# Shaping a minibinder against a phenylacetate degradation protein

The target is a phenylacetate degradation protein from Aneurinibacillus, and the binding site spans several β-strands and an adjoining loop. The binder is a helical miniprotein of 90 residues.

Target sequence: MLSETETHRRYREQITRYVSRDPYARHLGIRLVELGEGTAVAEVDVREEMLNAHGTTHGAVIFALADFAFAAACNSYGRPCVALSMNVQYMAPSGKGARLRAVATEKKKTARAGFYQIEVEHDGESIALLDAVAYRKSGFFLEEIGQNAANEE

Starting binder: GSEEEREARRLLEEVKELLQEARAEFERAKRNGLSNPEWIKMHLDVAEDLLDMMESALAKGDGDDAEDIIELAERIIEQLRSIIRILRRN

In silico complex, binder last:
Amino acid sequence: MLSETETHRRYREQITRYVSRDPYARHLGIRLVELGEGTAVAEVDVREEMLNAHGTTHGAVIFALADFAFAAACNSYGRPCVALSMNVQYMAPSGKGARLRAVATEKKKTARAGFYQIEVEHDGESIALLDAVAYRKSGFFLEEIGQNAANEE
Amino acid sequence: GSEEEREARRLLEEVKELLQEARAEFERAKRNGLSNPEWIKMHLDVAEDLLDMMESALAKGDGDDAEDIIELAERIIEQLRSIIRILRRN
């Protein structure tokens, strides 16, 4: 039976490809910069159509970036995770042409639960802070992980 | 322990009480035709797992998790109160 650390290490590339297929993230131009054990970094460049009526970055774009980073981080062990709650505190504005960076970090993990913090930054300053709770489902979203775990028994 | 550890223990007792209440309301609401019982169940199961983990951490008495436990417990309390409110509408 592979540990979660060993599963991540052995299948990091395949997990990265799987989570990067997120069609909504791709539509928005969100890219995965880094994937670690319970951690992820994602980025997006703010375009004009991403602005609110006041001309600043729409809070929904900031939330979508953070959500993608969170999803990548909680799925980083190959287990499917479902977001149950997310809380956002918006701290500062940004605008067209900004490169936003979201860093998701696992704070706690159990058999069925994950608790994550996500910080969204622009130019090294925090513009939003989020926390998130995930339900961790049994099994693996990549068939080869399940097959190899069984074979190594 | 420390002041943070005492606060964490108080919050975990509240989580426990709210979780018991939420499970009772969940069973009543299911009998009354609750929509999407699977999603409510996931919330309750996660709250239970996190409560058990936090209780174990405090029982070890090292205390270096107390502030994180306070933060997580407060989040769970908010979620459970909201769940109870929604369940009581049914």

The target's strands present nonpolar and aromatic side chains, including V82, L84, F115, V133 and Y135, along with charged K107, K108 and D131. The loop carries T110 and R112. The binder meets this surface with helices 2 and 3, and every mutation is in the binder. All structures and binding effects here are computed predictions rather than measurements.

## 1. D45A, E71N and L72Y

In helix 2, D45 forms a salt bridge with target R112. In helix 3, E71 lies near target D131, and L72 rests on target F115. True or false: compared with the starting design, these mutations change binding very little.

False; predicted binding improves, and this becomes the running best. A45 meets target R112 and Y135, while binder E48 takes over the salt bridge. N71 makes no lasting contact, and Y72 reaches target K107, K108 and F115. Less repulsion between acids and a broader aromatic surface may both help.

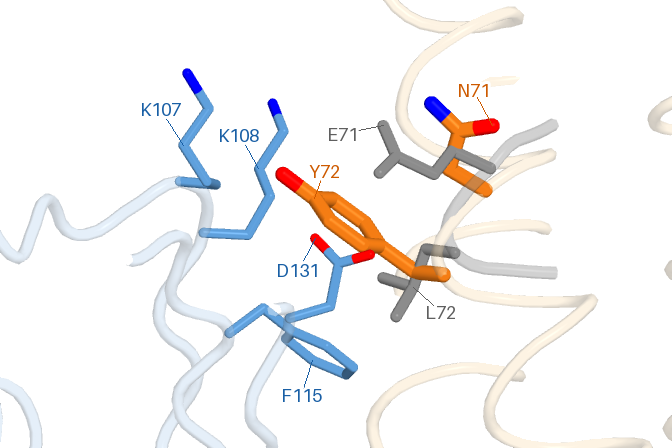
L72Y and E71N near target K107, K108, F115 and D131, with old side chains gray, new ones orange and target residues blue. The close-ups each come from a single predicted structure, whose polar contacts are dashed; the description keeps to bonds found in a majority of the models.

## 2. V46I and Q79L

In helix 2, V46 nestles among target L84, A113 and Y135. In helix 3, Q79 hydrogen-bonds to target S85. How would these mutations change the interaction?

They would weaken it greatly, by prediction, and no reliable bound arrangement emerges. Isoleucine may crowd a snug space, and leucine cannot replace glutamine's hydrogen bond.

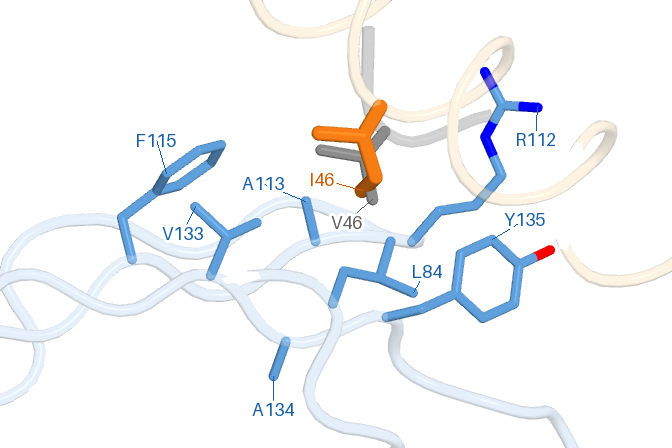
V46I among target L84, A113, F115 and Y135.

## 3. W39Y and R75M

In helix 2, W39 covers target V82 and L84. In helix 3, R75 only grazes target N87 and D131. Are these mutations bad news for binding?

No, good news: predicted binding rises, and both are kept. Y39 retains tryptophan's partners, and M75 lies against target D131. The smaller side chains may fit more easily, though the contacts reveal little about why.

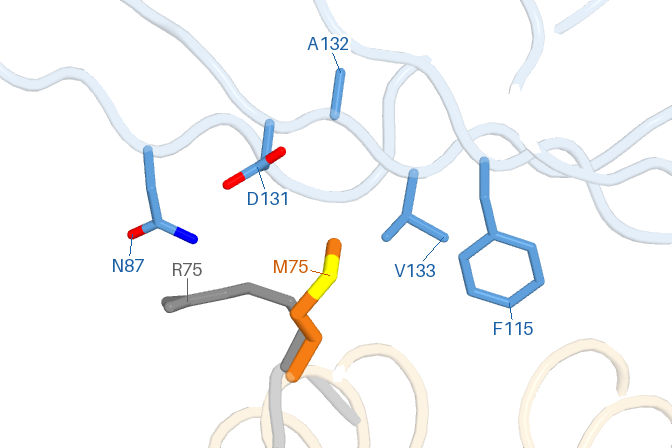
R75M near target N87, F115, D131 and V133.

## 4. E13A, Q79K and S82N

Binder E13 in helix 1 and S82 in helix 3 have no regular target partner, while Q79 hydrogen-bonds to target S85. True or false: this variant binds much like the running best.

False; modelled binding deteriorates. K79 merely brushes S85. Binder Y72 loses a hydrogen bond to the backbone of target K107, and binder I76 leaves target F115. Together, these losses could explain the decline.

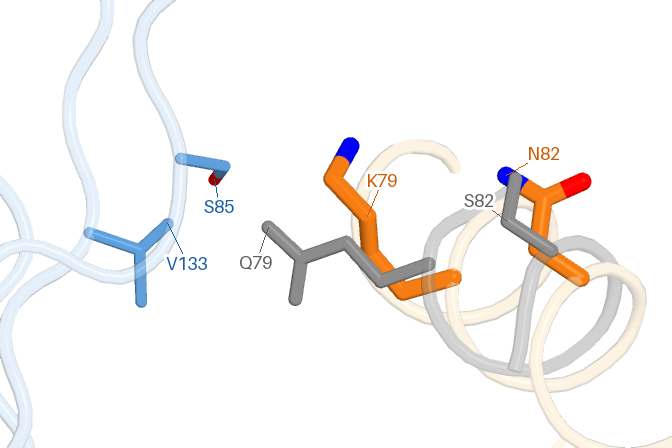
Q79K and S82N with target S85 and V133.

## 5. Y39W, H43K and M75Y

Binder Y39 touches target V82 and L84, its helix neighbor H43 also touches L84, and M75 meets target D131. What would these mutations do to the interaction?

They are predicted to weaken it sharply. W39 keeps the same partners, K43 hydrogen-bonds to the backbone of target L84, and Y75 hydrogen-bonds to target S85 while touching F115 and V133. However, binder A45 leaves target Y135, I76 leaves target F115, and Y72 loses its backbone bond. The larger rings may be displacing useful contacts.

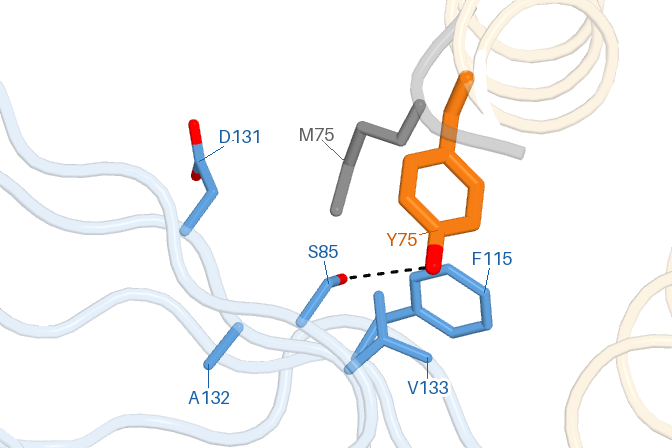
M75Y beside target S85, F115, D131 and V133.

## 6. M42V, A45S and E48D

Along helix 2, M42 spans target V82, L84 and Y135, A45 meets target R112 and Y135, and E48 pairs with R112. Does this variant spell trouble?

Yes, predicted binding suffers badly, and the binder cannot be placed with confidence. Valine and aspartate may be too short for the old partners, and serine adds polarity beside an aromatic ring.

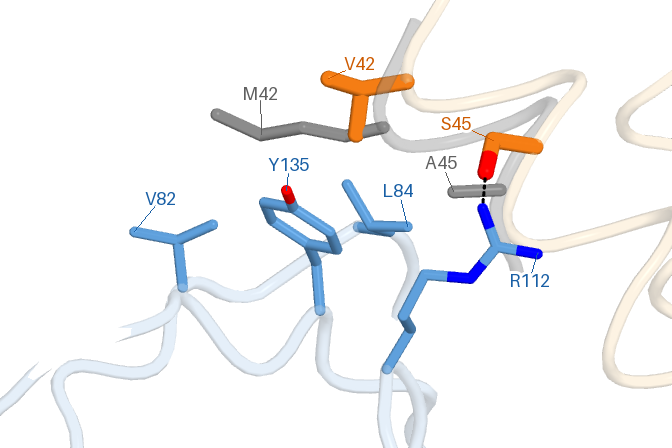
M42V and A45S with target V82, L84, R112 and Y135.

## 7. M42L, E48Q and Y72D

Binder M42 covers target V82, L84 and Y135, and E48 pairs with target R112. Y72 lies against target K108 and F115 and bonds to the K107 backbone. True or false: replacing them makes little difference.

False; computed binding deteriorates severely, leaving no trustworthy complex to inspect. Plausible causes include neutralizing E48, stripping away the ring at 72 and substituting a branched leucine for flexible methionine.

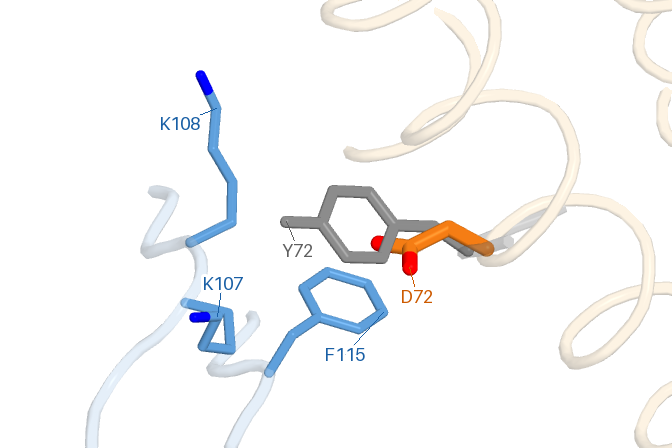
Y72D overlaid on the running best's pose, with target K107, K108 and F115.

## 8. A45P, V46E and Y72L

Binder A45 touches target R112 and Y135, V46 touches target L84, A113 and Y135, and Y72 engages target K107, K108 and F115. How would the interaction respond?

It would be far weaker, according to the prediction, with the binder's position uncertain. Proline can disrupt a helix, glutamate is costly to bury among nonpolar groups, and leucine lacks tyrosine's hydroxyl. Any of these could contribute.

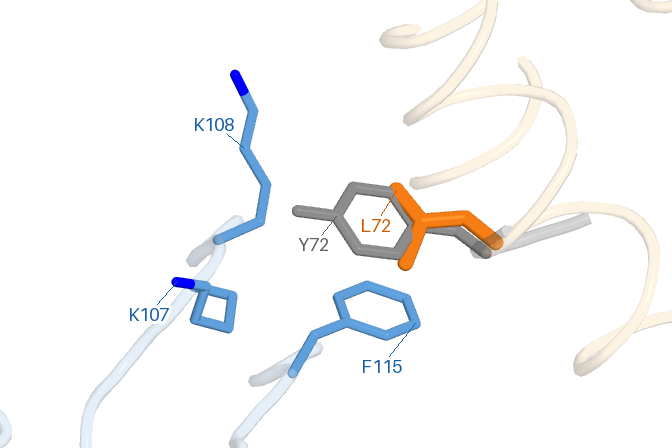
Y72L overlaid on the running best's pose, with target K107, K108 and F115.

## 9. Y39K, M53V and Y72F

Binder Y39 covers target V82 and L84, M53 in helix 2 touches target K108, and Y72 engages target K107, K108 and F115. Is this combination bad news?

Yes, modelled binding suffers. K39 retains only L84, V53 adds target T110, and F72 meets target K107, F115 and V133 without the hydrogen bond. Binder V46 and L50 reach F115 as I76 leaves it. Losing the hydroxyl at 72 or the coverage of V82 may outweigh the gains.

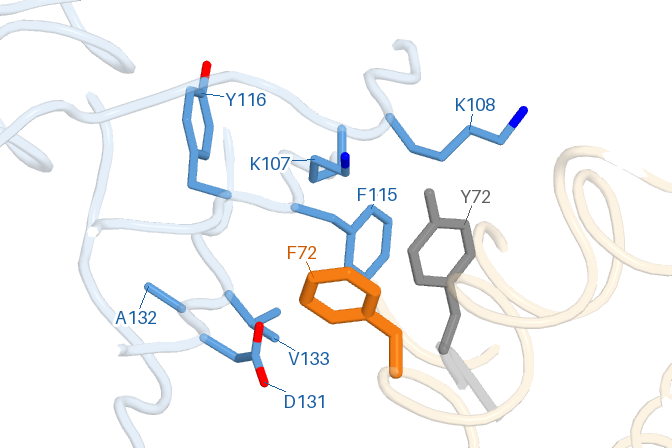
Y72F near target K107, K108, F115 and V133.

## 10. M42F, A45V and D49E

Binder M42 spans target V82, L84 and Y135, and A45 meets target R112 and Y135. D49 in helix 2 hydrogen-bonds to target T110 and the R112 backbone, and forms a salt bridge with R112. True or false: enlarging these residues hardly affects binding.

False; predicted binding falls steeply. F42 and V45 keep the same partners, and E49 keeps the hydrogen bonds, but neither E49 nor binder E48 now forms a salt bridge with R112. Binder Y72 also loses its backbone bond. Extra bulk probably upsets the spacing at the loop.

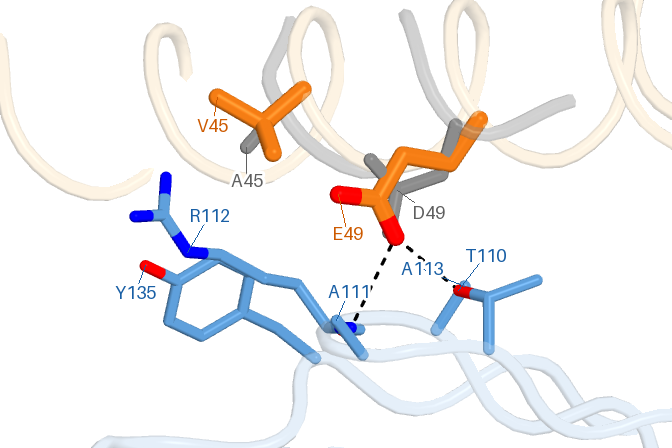
D49E and A45V beside target T110, R112 and Y135.

## 11. E48D, M53Q and I76W

Binder E48 pairs with target R112, M53 touches target K108, and I76 in helix 3 touches target F115. How would these mutations change the interaction?

They would weaken it substantially in the model. D48 scarcely reaches R112, Q53 adds target T110, and W76 lies on target S85 and V133 instead of F115. Binder Y72 loses its backbone bond, and M75 shifts from target D131 to F115. The shorter acid and bulky tryptophan are both plausible causes.

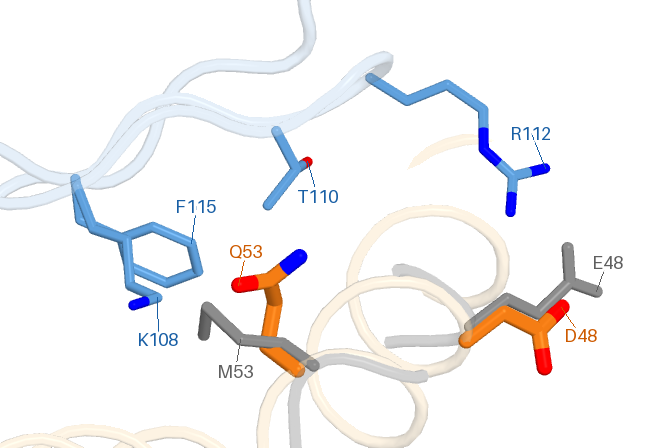
M53Q and E48D with target K108, T110, R112 and F115.

## 12. H43S, M53L and D68L

Binder H43 touches target L84, M53 touches target K108, and D68 in helix 3 has no persistent partner. Is this variant bad news for binding?

No, predicted binding rises, giving a new running best. S43 only skims L84, but L53 meets target K108, T110 and F115, and L68 meets target K107. Binder V46 and L50 gain F115, and N71 hydrogen-bonds to target D131. Wider nonpolar contact, including with the lysines' hydrocarbon stems, may compensate as Y72 gives up K108 and its K107 bond, and I76 leaves F115.

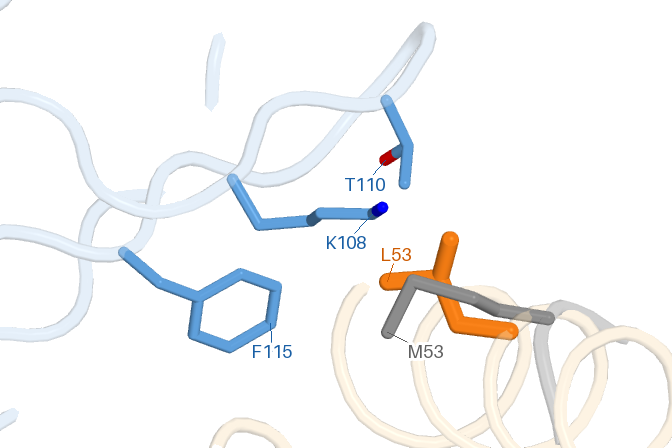
M53L beside target K108, T110 and F115.

## 13. D49N, L50V and Y72M

Binder D49 holds target T110 and R112, and neighboring L50 touches target F115. Y72 now lies against target K107, F115 and D131, hydrogen-bonding to D131 and the target's Y116 backbone. True or false: these mutations leave binding nearly unchanged.

False; expected binding deteriorates drastically, without a dependable placement. Asparagine lacks the charge, valine has less reach, and methionine lacks the ring and hydroxyl, so several contacts may fail together.

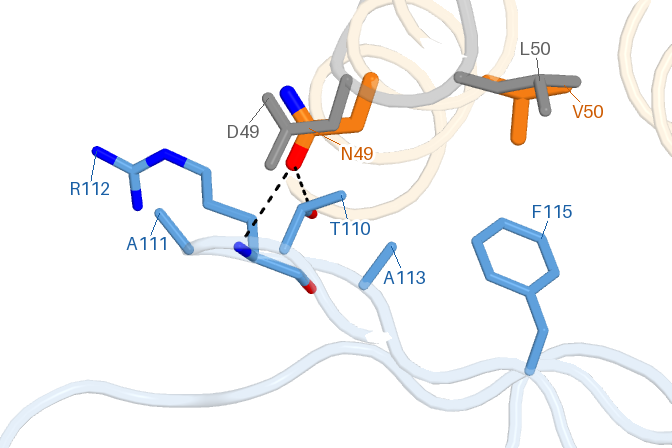
D49N and L50V with target T110, R112, A113 and F115.

## 14. I40A, N71R and Q79K

I40 in helix 2 makes no lasting target contact, N71 hydrogen-bonds to target D131, and Q79 now just grazes target L84. How would this variant alter the interaction?

It is predicted to strengthen it, and all three mutations carry forward. A40 still has no partner, R71 forms a salt bridge with D131, and K79 hydrogen-bonds to the L84 backbone, although binder L53 leaves target K108. The new polar contacts plausibly help. Q79K also appears in variant 4, which fares worse, so its own contribution is uncertain.

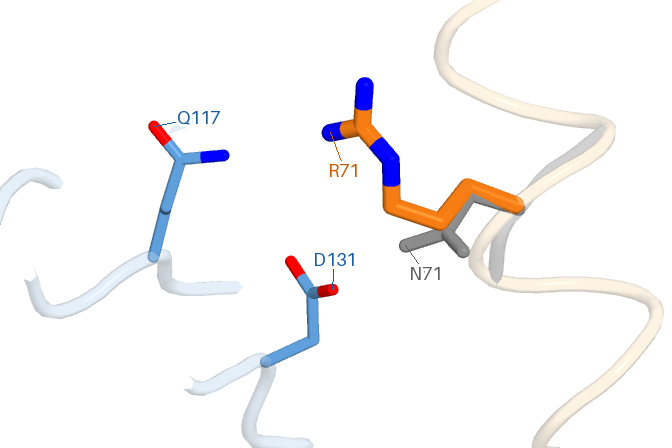
N71R near target Q117 and D131.

## 15. V46M and I76K

Binder V46 sits among target L84, A113, F115 and Y135, while I76 lightly brushes target V133. Is replacing them bad news?

Yes, computed binding suffers heavily, and no convincing bound structure results. Methionine may overfill the space at 46, as isoleucine may in variant 2, while lysine brings charge toward a nonpolar surface.

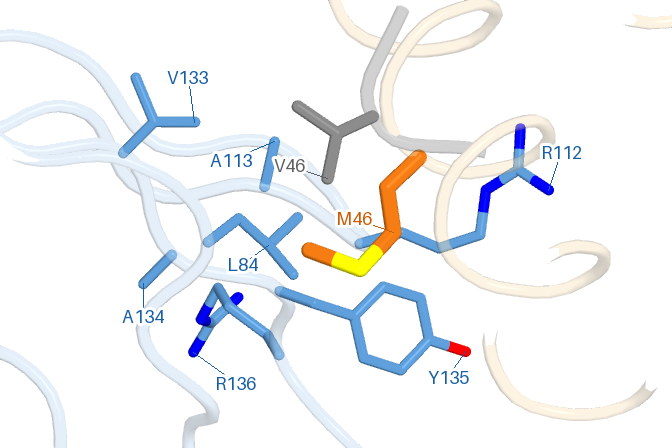
V46M overlaid on the running best's pose, with target L84, A113, V133 and Y135.

## 16. E38L, Y39K and S43T

In helix 2, E38 has no steady partner, Y39 covers target V82 and L84, and S43 skims L84. True or false: compared with the running best, these mutations change binding very little.

True; predicted binding is about the same, and the running best stays. L38 remains unengaged, and T43 still only skims L84. K39 touches V82 and L84 and hydrogen-bonds to the backbone of target A83. Its hydrocarbon stem apparently substitutes for the ring here, whereas in variant 9 it misses V82.

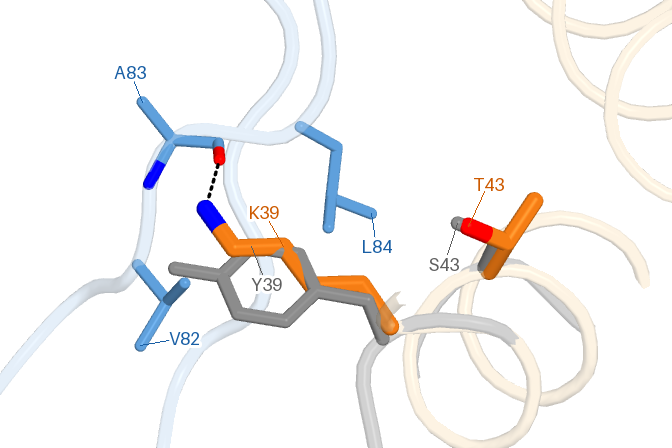
Y39K and S43T beside target V82, A83 and L84.

## What does this target want from a binder?

The overall best is variant 14, which has a confidently modelled interface and is predicted to bind far better than the start. It carries W39Y, I40A, H43S, D45A, M53L, D68L, E71R, L72Y, R75M and Q79K.

Final binder: GSEEEREARRLLEEVKELLQEARAEFERAKRNGLSNPEYAKMSLAVAEDLLDLMESALAKGDGDDAELIIRYAEMIIEKLRSIIRILRRN

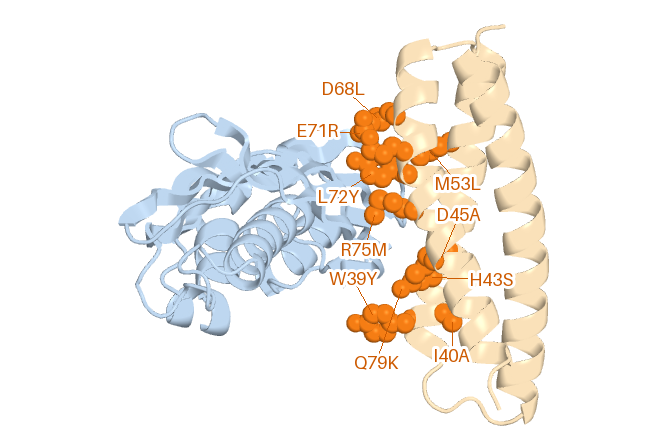
The final complex, with the target pale blue, the binder pale orange and side chains that differ from the start as orange spheres.

Because the mutations come in groups, preferences at single positions are inferences. On binder helix 2, the predictions favor closely fitted nonpolar side chains: M42, A45 and V46 over the target patch around L84 and Y135, with L50 on target F115 and L53 on target T110. They also favor acids of particular lengths, with E48 pairing with target R112 and D49 holding both R112 and T110. Position 39 accepts tyrosine or, in one setting, lysine.

On helix 3, they favor Y72, whose ring meets target F115 and whose hydroxyl can bond to target D131 and the Y116 backbone. Around it, D65 and R71 complement the charges of target K108 and D131, L68 and M75 add packing, and K79 bonds to the backbone of target L84.

The predictions disfavor variants that enlarge V46, replace M42 or Y72, resize or neutralize E48 or D49, or put bulk or charge at 76. An acid facing target D131 also appears best avoided.